User: The target is the probable nicotinate-nucleotide adenylyltransferase of Campylobacter jejuni subsp. jejuni serotype O:6.

Target sequence: MKIALFGGSFDPPHNGHNSVVLEALEKLDIDKLIIMPTYINPFKQSFSADEKQRFLWVKKLWGHLPKVEICDFETKQKRPVPSIESVKYLYKLYNPSKFYLLIGADHLEKLHLWHDFEKLNSLVEFVIANRNDIEIPKNFKDLKTDKKIASSFIRNTLNTNEVCEEIKDEVKKYYEKLQKN

The starting design is a 94-residue minibinder: GPEEYRRLLEEEANNFRRQLERVREAAVALARAGELDEAEKYLYFMQEQMNDYRDKFRGLADGVGDAEEFQRFLRRFDEDADRLLAEAFAEIRS

The predicted pose of the binder on its target:
């Protein structure tokens, strides 16, 4: 089995994330795309959506797609989870012959500082999901997605133009309610 | 306008710092309870979050409108984050 992992906060998920999902399914030779929301420590000042809500949005957007699985491993831990731990969990679950780990180009500069990087690097092939106008070393696969959409802009301004249509209204209502409280 | 985007950049940088403070508190408690390996996992998670925050900042970059100002913001963020993470690692390992 060949798998890819797409992690993120998805707070909220948006058209930039959607582009990554669709490009991964089209361009990577995979049997399964695992979408795994990260656990965010709730801080009242951040107005972040809780992990249950972010999981529901991600599932509503992508859970119906062939080959896509929405995974709650990180959110279930209810603690910080470094990527190596999630990768080891998925190896135990799927025993993949190929494992792509999707990252942003901004991750490259400090990637070697990630927990147990040498082991992580031996277990996965890194794939650039978002270039962010950064020059990519030629040895990296690149999904060529470069939509500059910020979840924080959506949360703070309630401008949901770049939120996927399926959840646009409920996302706006959710963050409006958080701002009132 | 550009001022709104600058404010959002500072807000996201503050969100990172607040998250790191909370994670550091939890990591210190774990280290003092004899769980150093687990405490380090908490701080390594924040190392990865630093990269996720940089991605969020670049999503706001075009709204700022001044590429040199944005690059100065990124350098300041990197320097502060690296210092705070180094301090947190030192604390749990002391």
């Amino acid at each position: 089995m060949k798998i890819a992992l797409f992690g993120g906060s998805f707070d909220p998920p948006h058209n930039g994330h959607n582009s990554v999902v669709l490009e991964a399914l089209e361009k990577l030779d995979i049997d399964k795309l695992i979408i795994m929301p990260t656990y965010i420590n709730p801080f009242k000042q951040s107005f972040s959506a809780d992990e249950k809500q972010r999981f529901l949005w991600v599932k509503k957007l992508w859970g119906h797609l062939p080959k896509v699985e929405i995974c709650d491993f990180e959110t279930k831990q209810k603690r910080p989870v470094p990527s190596i731990e999630s990768v080891k969990y998925l190896y135990k679950l799927y025993n993949p012959s190929k494992f792509y780990l999707l990252i942003g180009a901004d991750h490259l500069e400090k990637l070697h500082l990630w927990h147990d990087f040498e082991k992580l690097n031996s277990l996965v092939e890194f794939v650039i999901a978002n270039r962010n106008d950064i020059e990519i070393p030629k040895n990296f696969k690149d999904l060529k997605t470069d939509k500059k959409i910020a979840s924080s802009f959506i949360r703070n301004t309630l401008n949901t133009n770049e939120v996927c249509e399926e959840i646009k209204d409920e996302v706006k209502k959710y963050y409006e309610k958080l701002q009132k409280n | 306008g550009p001022e709104e985007y600058r404010r959002l950049l500072e807000e996201e940088a503050n969100n990172f710092r607040r998250q790191l403070e909370r994670v550091r508190e939890a990591a210190v408690a774990l280290a003092r309870a004899g769980e150093l390996d687990e405490a380090e996992k908490y701080l390594y998670f924040m190392q990865e979050q630093m990269n996720d925050y940089r991605d969020k900042f670049r999503g706001l970059a075009d709204g700022v409108g001044d590429a040199e100002e944005f690059q100065r913001f990124l350098r300041r963020f990197d320097e502060d984050a690296d210092r705070l993470l180094a301090e947190a690692f030192a604390e749990i390992r002391s």

What site does it cover?

Reply: A patch of helices and loops. Binder helix 1 lies against target S152, F153 and N156. Helix 2 runs across the target's R79 to E85 and D106 to H115 stretches, and helix 3 reaches target K110. All structures and binding effects here are computed predictions, not experimental measurements. Each trial is built on and compared with the incumbent, the best design so far.

User: Rate L9M, Y42R and Q47I as a trial. Binder L9 has no steady target contact, while on helix 2, Y42 rests on target R79 and P80, and Q47 on target L113.

Reply: Neutral for predicted binding, so the start remains the incumbent. M9 stays out of the interface, and R42 and I47 keep the same partners. Arginine's long chain may stand in for the ring, despite bringing a positive charge near target R79.

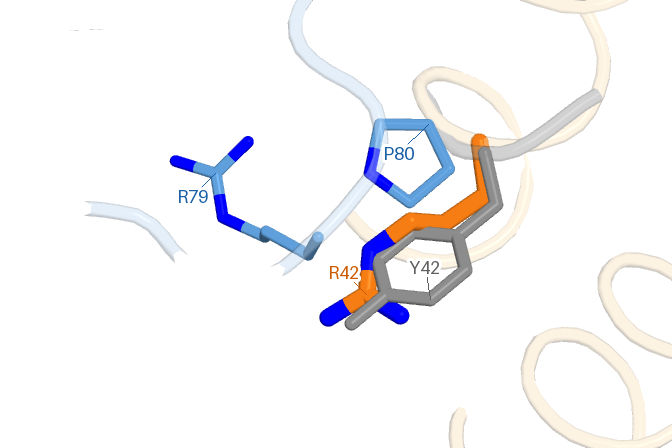
Y42R beside target R79 and P80, with the old side chain gray, the new one orange and target residues blue. Dashes in these pictures mark polar contacts in a single prediction; the description keeps to bonds found in a majority of the models.

User: Binder K41, on helix 2, touches target P82 and forms a salt bridge with E85. Is the interaction likely to be reinforced by K41S?

Reply: No, it is predicted to be left as is, and the incumbent stays. Serine still touches target P82 but gives up the bridge, which suggests that this charge pair contributes little.

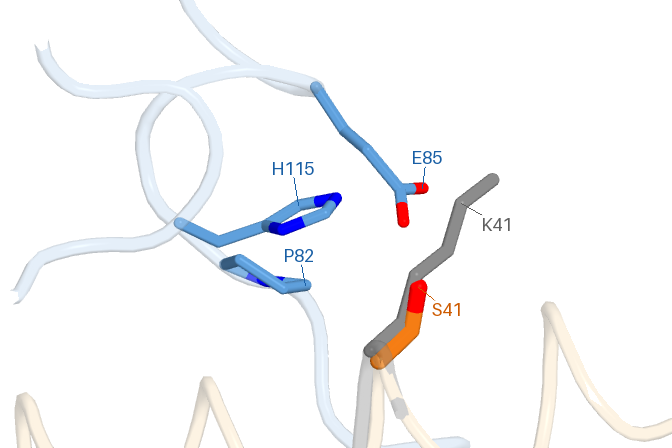
K41S with target P82, E85 and H115.

User: What's the likely effect of R18A, Q19E and Q47I? On helix 1, R18 has no steady partner and Q19 touches target F43; Q47 meets target L113.

Reply: No real change in predicted binding, so none is kept. A18 makes no steady contact, and I47 still meets target L113. E19 lies against target N41 and K44, forming a salt bridge with the lysine, which may simply trade one modest contact for another.

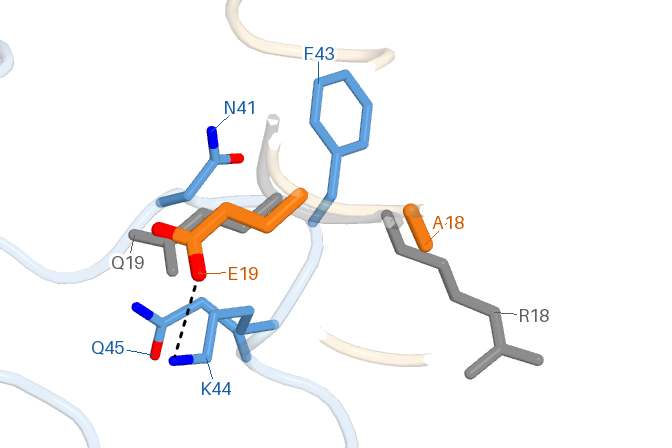
Q19E and R18A with target N41, F43, K44 and Q45.

User: Binder N51, in helix 2, sits against target H107. Does N51G render the binder less effective?

Reply: No, it is predicted to be far more effective, and this becomes the incumbent. Glycine only grazes target D106 and H107, and no new contacts explain the gain. Glycine usually destabilizes a helix, so one inference is that asparagine crowds this spot and removing it outweighs that cost.

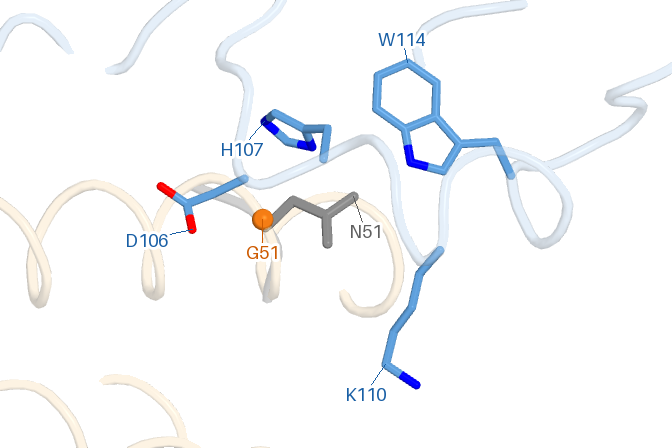
N51G with target D106, H107, K110 and W114.

User: Assess whether Y42R alone, replacing the ring that lies on target R79 and P80, makes a better or a worse binder.

Reply: Neither; it stays comparable in the predictions and is not carried forward. Arginine keeps both partners, and binder R22 gains hydrogen bonds to target N41. The preserved packing seems to matter more than the like charge near target R79.

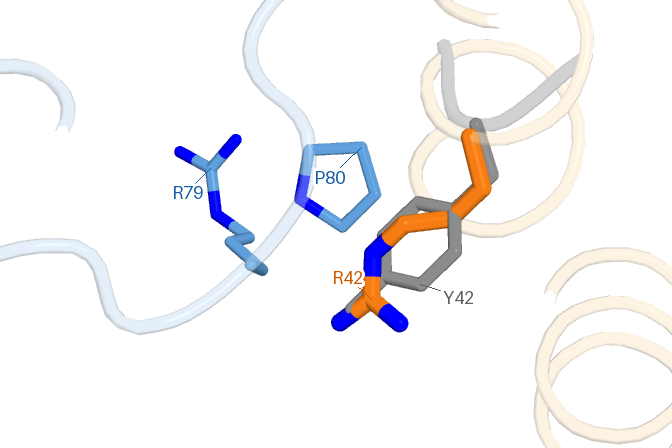
Y42R with target R79 and P80.

User: Rate N15R, Y42R and L84Q together. N15, on helix 1, touches target K44 and hydrogen-bonds to S46. Y42 lies on target R79 and P80, and L84, on helix 3, has no steady target contact.

Reply: Very harmful, by prediction, so the incumbent stays. The binder cannot be placed on the target with confidence, leaving no contacts to interpret. Since Y42R alone is tolerated, suspicion falls on the other replacements or the combination. Arginine may not fit at 15, or glutamine at 84 may loosen the binder's fold.

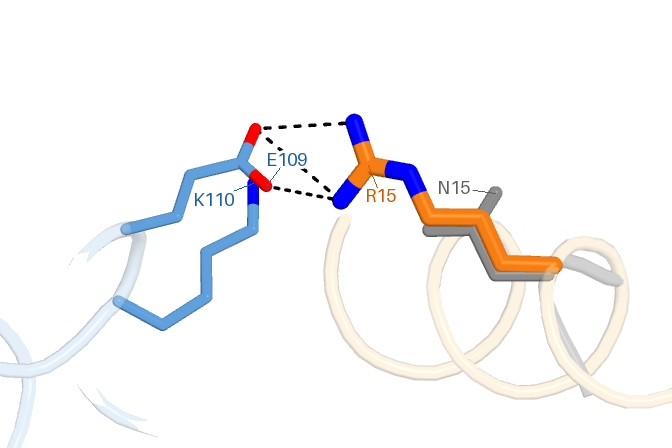
N15R, with the old binder laid onto the new pose and target E109 and K110 drawn.

User: Binder D52, on helix 2, hydrogen-bonds to target H107. Is the interaction likely to be reinforced by D52L?

Reply: No, it is predicted to be slightly undermined, so D52 stays. Leucine loses the bond and only brushes target S9 and H107. A bulky nonpolar group may be a mildly awkward fit beside these polar residues.

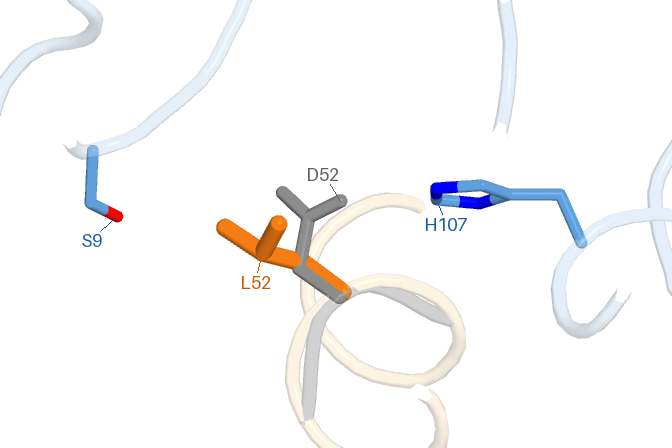
D52L with target S9 and H107.

User: What's the likely effect of Q47S, where the binder's glutamine leans on target L113?

Reply: A loss in predicted binding, so Q47 stays. Serine hardly reaches target L113. Isoleucine keeps that contact in two neutral combinations, so the position probably needs enough side chain to cover the leucine, more than it needs an amide.

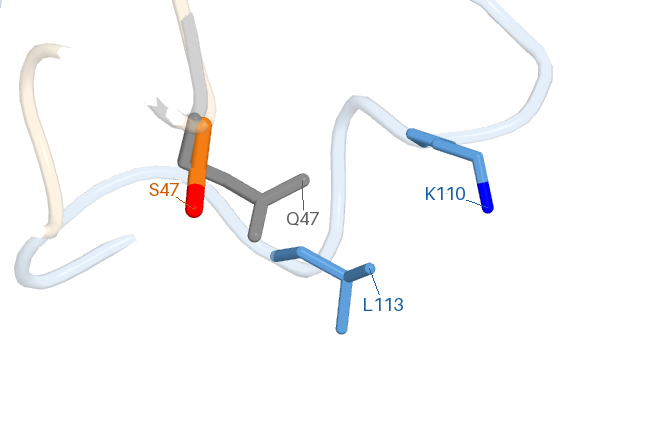
Q47S with target K110 and L113.

User: Do E12K, F45Y and E48F render the binder less effective? E12 touches target S152 and forms a salt bridge with R155. On helix 2, F45 covers target P80 and V81, while E48 fits against target P82, S83 and W114, hydrogen-bonding to the serine's backbone and side chain.

Reply: Yes, far less effective in the predictions, and none is kept. The pose shifts. K12 loses the bridge and only skims target S152 and N156. Y45 meets target Y39, N41 and P80, bonding to the N41 backbone, and F48 lies on target H107 and W114 without the S83 bonds. Losing two well-paired carboxylates is a plausible cause, though no replacement is isolated.

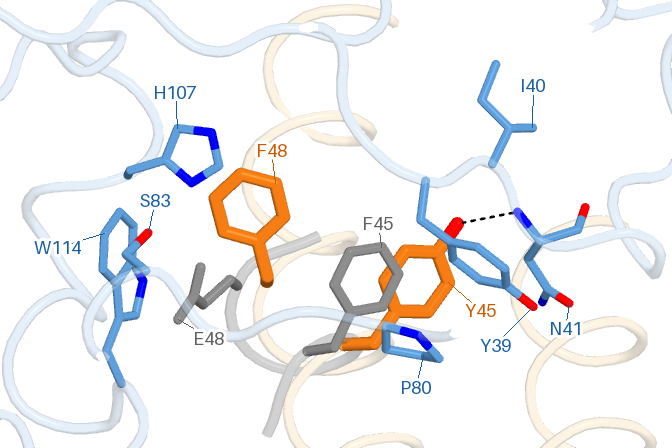
F45Y and E48F with target Y39, N41, P80, S83, H107 and W114.

User: Assess whether F45Y, Q47G and R54Y make a better or a worse binder. F45 covers target P80 and V81, Q47 meets target L113, and R54, also on helix 2, touches target D106 and bonds to its backbone.

Reply: A far worse binder, as modelled, so the incumbent holds. The pose moves, with Y45 touching target P80 and bonding to the Y39 backbone. G47 has no steady contact, and Y54 leaves target D106 for K110. Losing the target L113 contact fits the Q47S result, and tyrosine's hydroxyl at 45 may favor a different placement, but the effects cannot be separated.

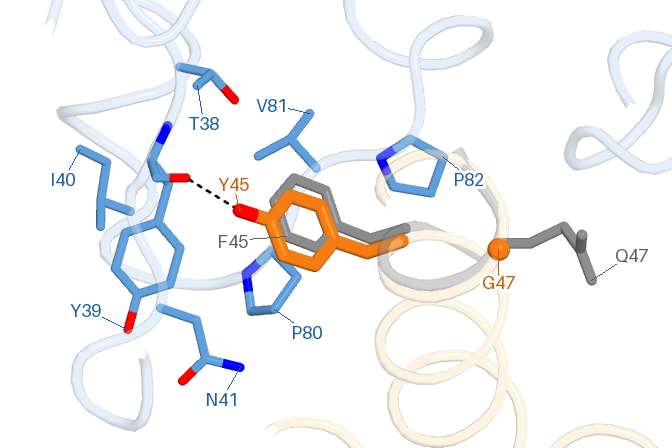
F45Y and Q47G with target T38 to N41 and P80 to P82.

User: Rate Q19D, L60H and D82E. Q19 now has no steady partner, L60 on helix 2 rests on target A150, and D82 on helix 3 forms a salt bridge with target K110.

Reply: Harmful to predicted binding, and not kept. D19 touches target K44 and E82 preserves the bridge, but H60 loses contact. The pose shifts, and helix 1 loses contacts with target S152, F153 and N156. The more polar histidine may fail to anchor this end, though the other replacements could contribute.

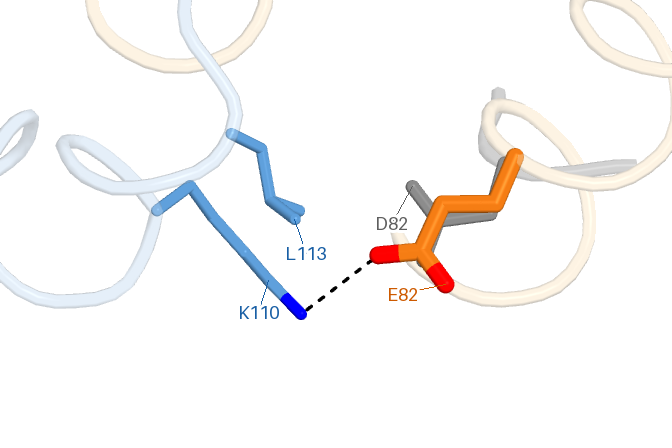
D82E with target K110 and L113.

User: Is the interaction likely to be reinforced by N14Y, G51N and D62I? N14, on helix 1, has no steady partner, G51 grazes target D106 and H107, and D62, on helix 2, forms a salt bridge with target K148.

Reply: No, it is predicted to be greatly undermined, and the incumbent stays. Y14 just brushes target Q45, N51 again presses on target H107, and I62 loses the bridge. This agrees with the earlier preference for glycine at 51, although the lost charge pair may add to the cost.

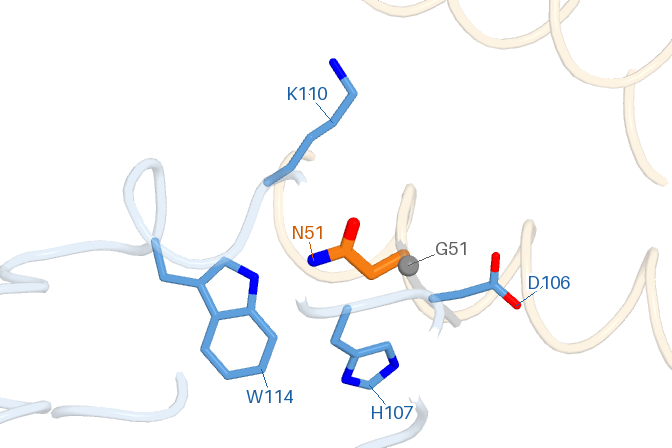
G51N with target D106, H107, K110 and W114.

User: What's the likely effect of L8I, R18Q and K41S? L8, on helix 1, lies on target F153 and N156, R18 has no steady partner, and K41 touches target P82 and pairs with E85.

Reply: A slight gain in predicted binding, and all three enter the incumbent. I8 lies against target S152 and N156, Q18 stays free, and S41 keeps target P82. Binder R54 gains a salt bridge with target E109, while binder E38 loses one with target R79. K41S alone is neutral on the starting design, and the contacts do not clearly explain this small gain.

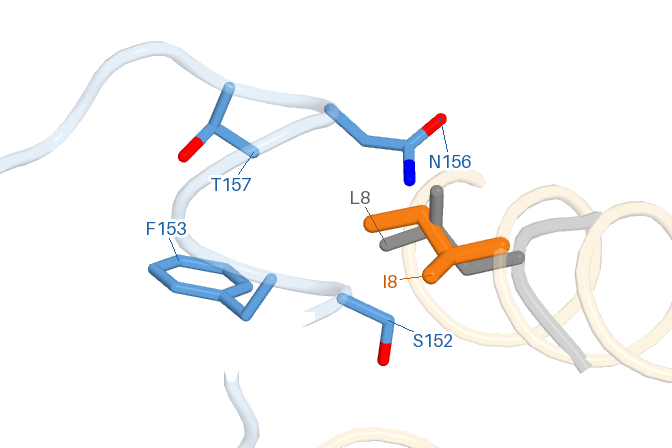
L8I with target S152, F153, N156 and T157.

User: Do R22A, M50R and K56D render the binder less effective? R22, on helix 1, touches target F43 and bonds to its backbone. On helix 2, M50 lies on target K110, and K56 sits near the like charge of target R155.

Reply: No, more effective by prediction, and this becomes the incumbent. A22 touches target K44, and R50 keeps target K110 despite their shared charge. D56 nestles against target A150 and S152, hydrogen-bonding to the S151 and S152 backbone and the S152 side chain. Aspartate suits the exposed backbone amides at the start of a helix, and it removes a repulsion. That is a plausible source of the gain, though it is not tested alone.

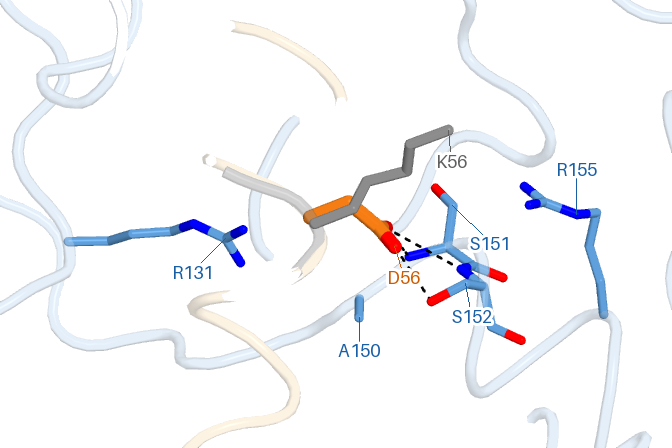
K56D with target R131, A150, S151, S152 and R155.

User: Assess whether E11T, D52A and A67P make a better or a worse binder. E11, on helix 1, skims target N156, D52 bonds to target H107, and A67, on helix 3, has no steady partner.

Reply: Neither; predicted binding stays comparable, and the incumbent stands. T11 still skims target N156, and P67 stays out of the interface. A52 loses the hydrogen bond, while binder E12 gains one to target N156. The bond at 52 therefore seems dispensable, and leucine's small penalty there may reflect its bulk.

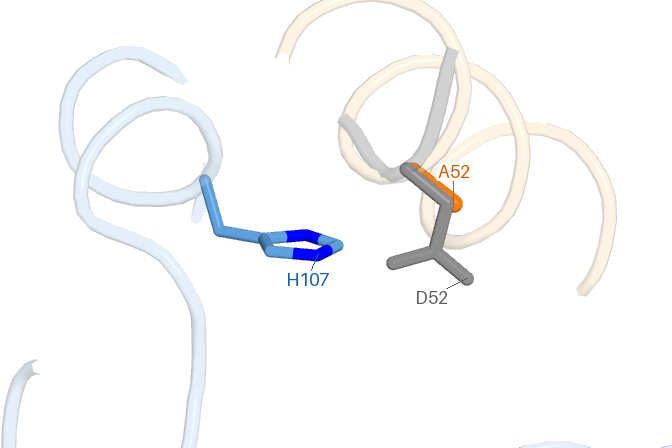
D52A with target H107.

User: Rate E12T, N15W and R58D. E12 touches target S152 and pairs with R155, and N15 now rests on target F47. R58, on helix 2, touches target I134 and forms a salt bridge with D106.

Reply: Neutral, according to the predictions, so none is kept. T12 retains target S152 without the bridge, and W15 lies on target F43 and S46. D58 pairs with target R131 but sits near the negative D106. The new contacts may offset the lost ones.

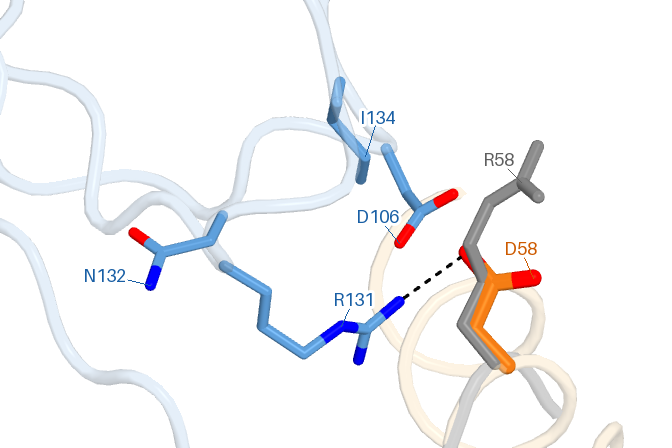
R58D with target D106, R131, N132 and I134.

User: Which design is best overall?

Reply: The incumbent carrying L8I, R18Q, R22A, K41S, M50R, N51G and K56D. It is predicted to bind far better than the start, with a confidently modelled interface.

Its sequence: GPEEYRRILEEEANNFRQQLEAVREAAVALARAGELDEAESYLYFMQEQRGDYRDDFRGLADGVGDAEEFQRFLRRFDEDADRLLAEAFAEIRS

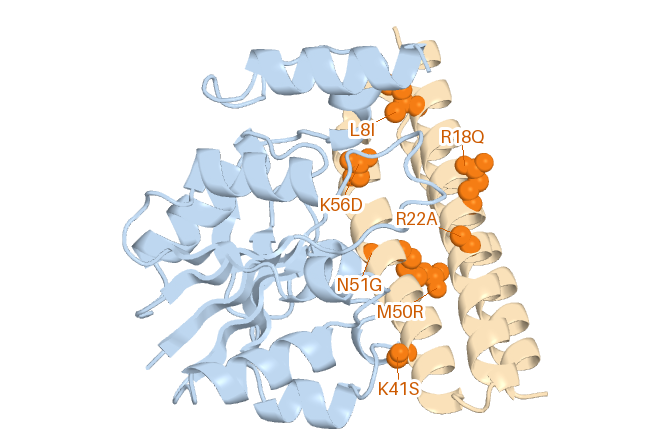
The whole final complex, with the target pale blue, the binder pale orange and side chains that differ from the start as orange spheres.

User: What does this target want from a binder?

Reply: The predictions favor an interface carried by helix 2. The clearest evidence supports glycine at 51, beside target H107, and a side chain at 47 large enough to reach target L113. Combined trials suggest aspartate at 56 for target S151 and S152, glutamate at 48 for target S83, phenylalanine at 45 over target P80 and V81, and leucine at 60 against target A150 and F153. From helix 1, Y5 and I8 add hydrophobic cover on target F153.

Individual salt bridges look more negotiable, as those from binder positions 12, 41 and 58 can be lost or exchanged without a net predicted cost. The predictions disfavor restoring asparagine at 51, shrinking 47 and, mildly, placing leucine at 52. They also disfavor the combinations that put tyrosine at 45, phenylalanine at 48 or histidine at 60, and the one pairing arginine at 15 with glutamine at 84.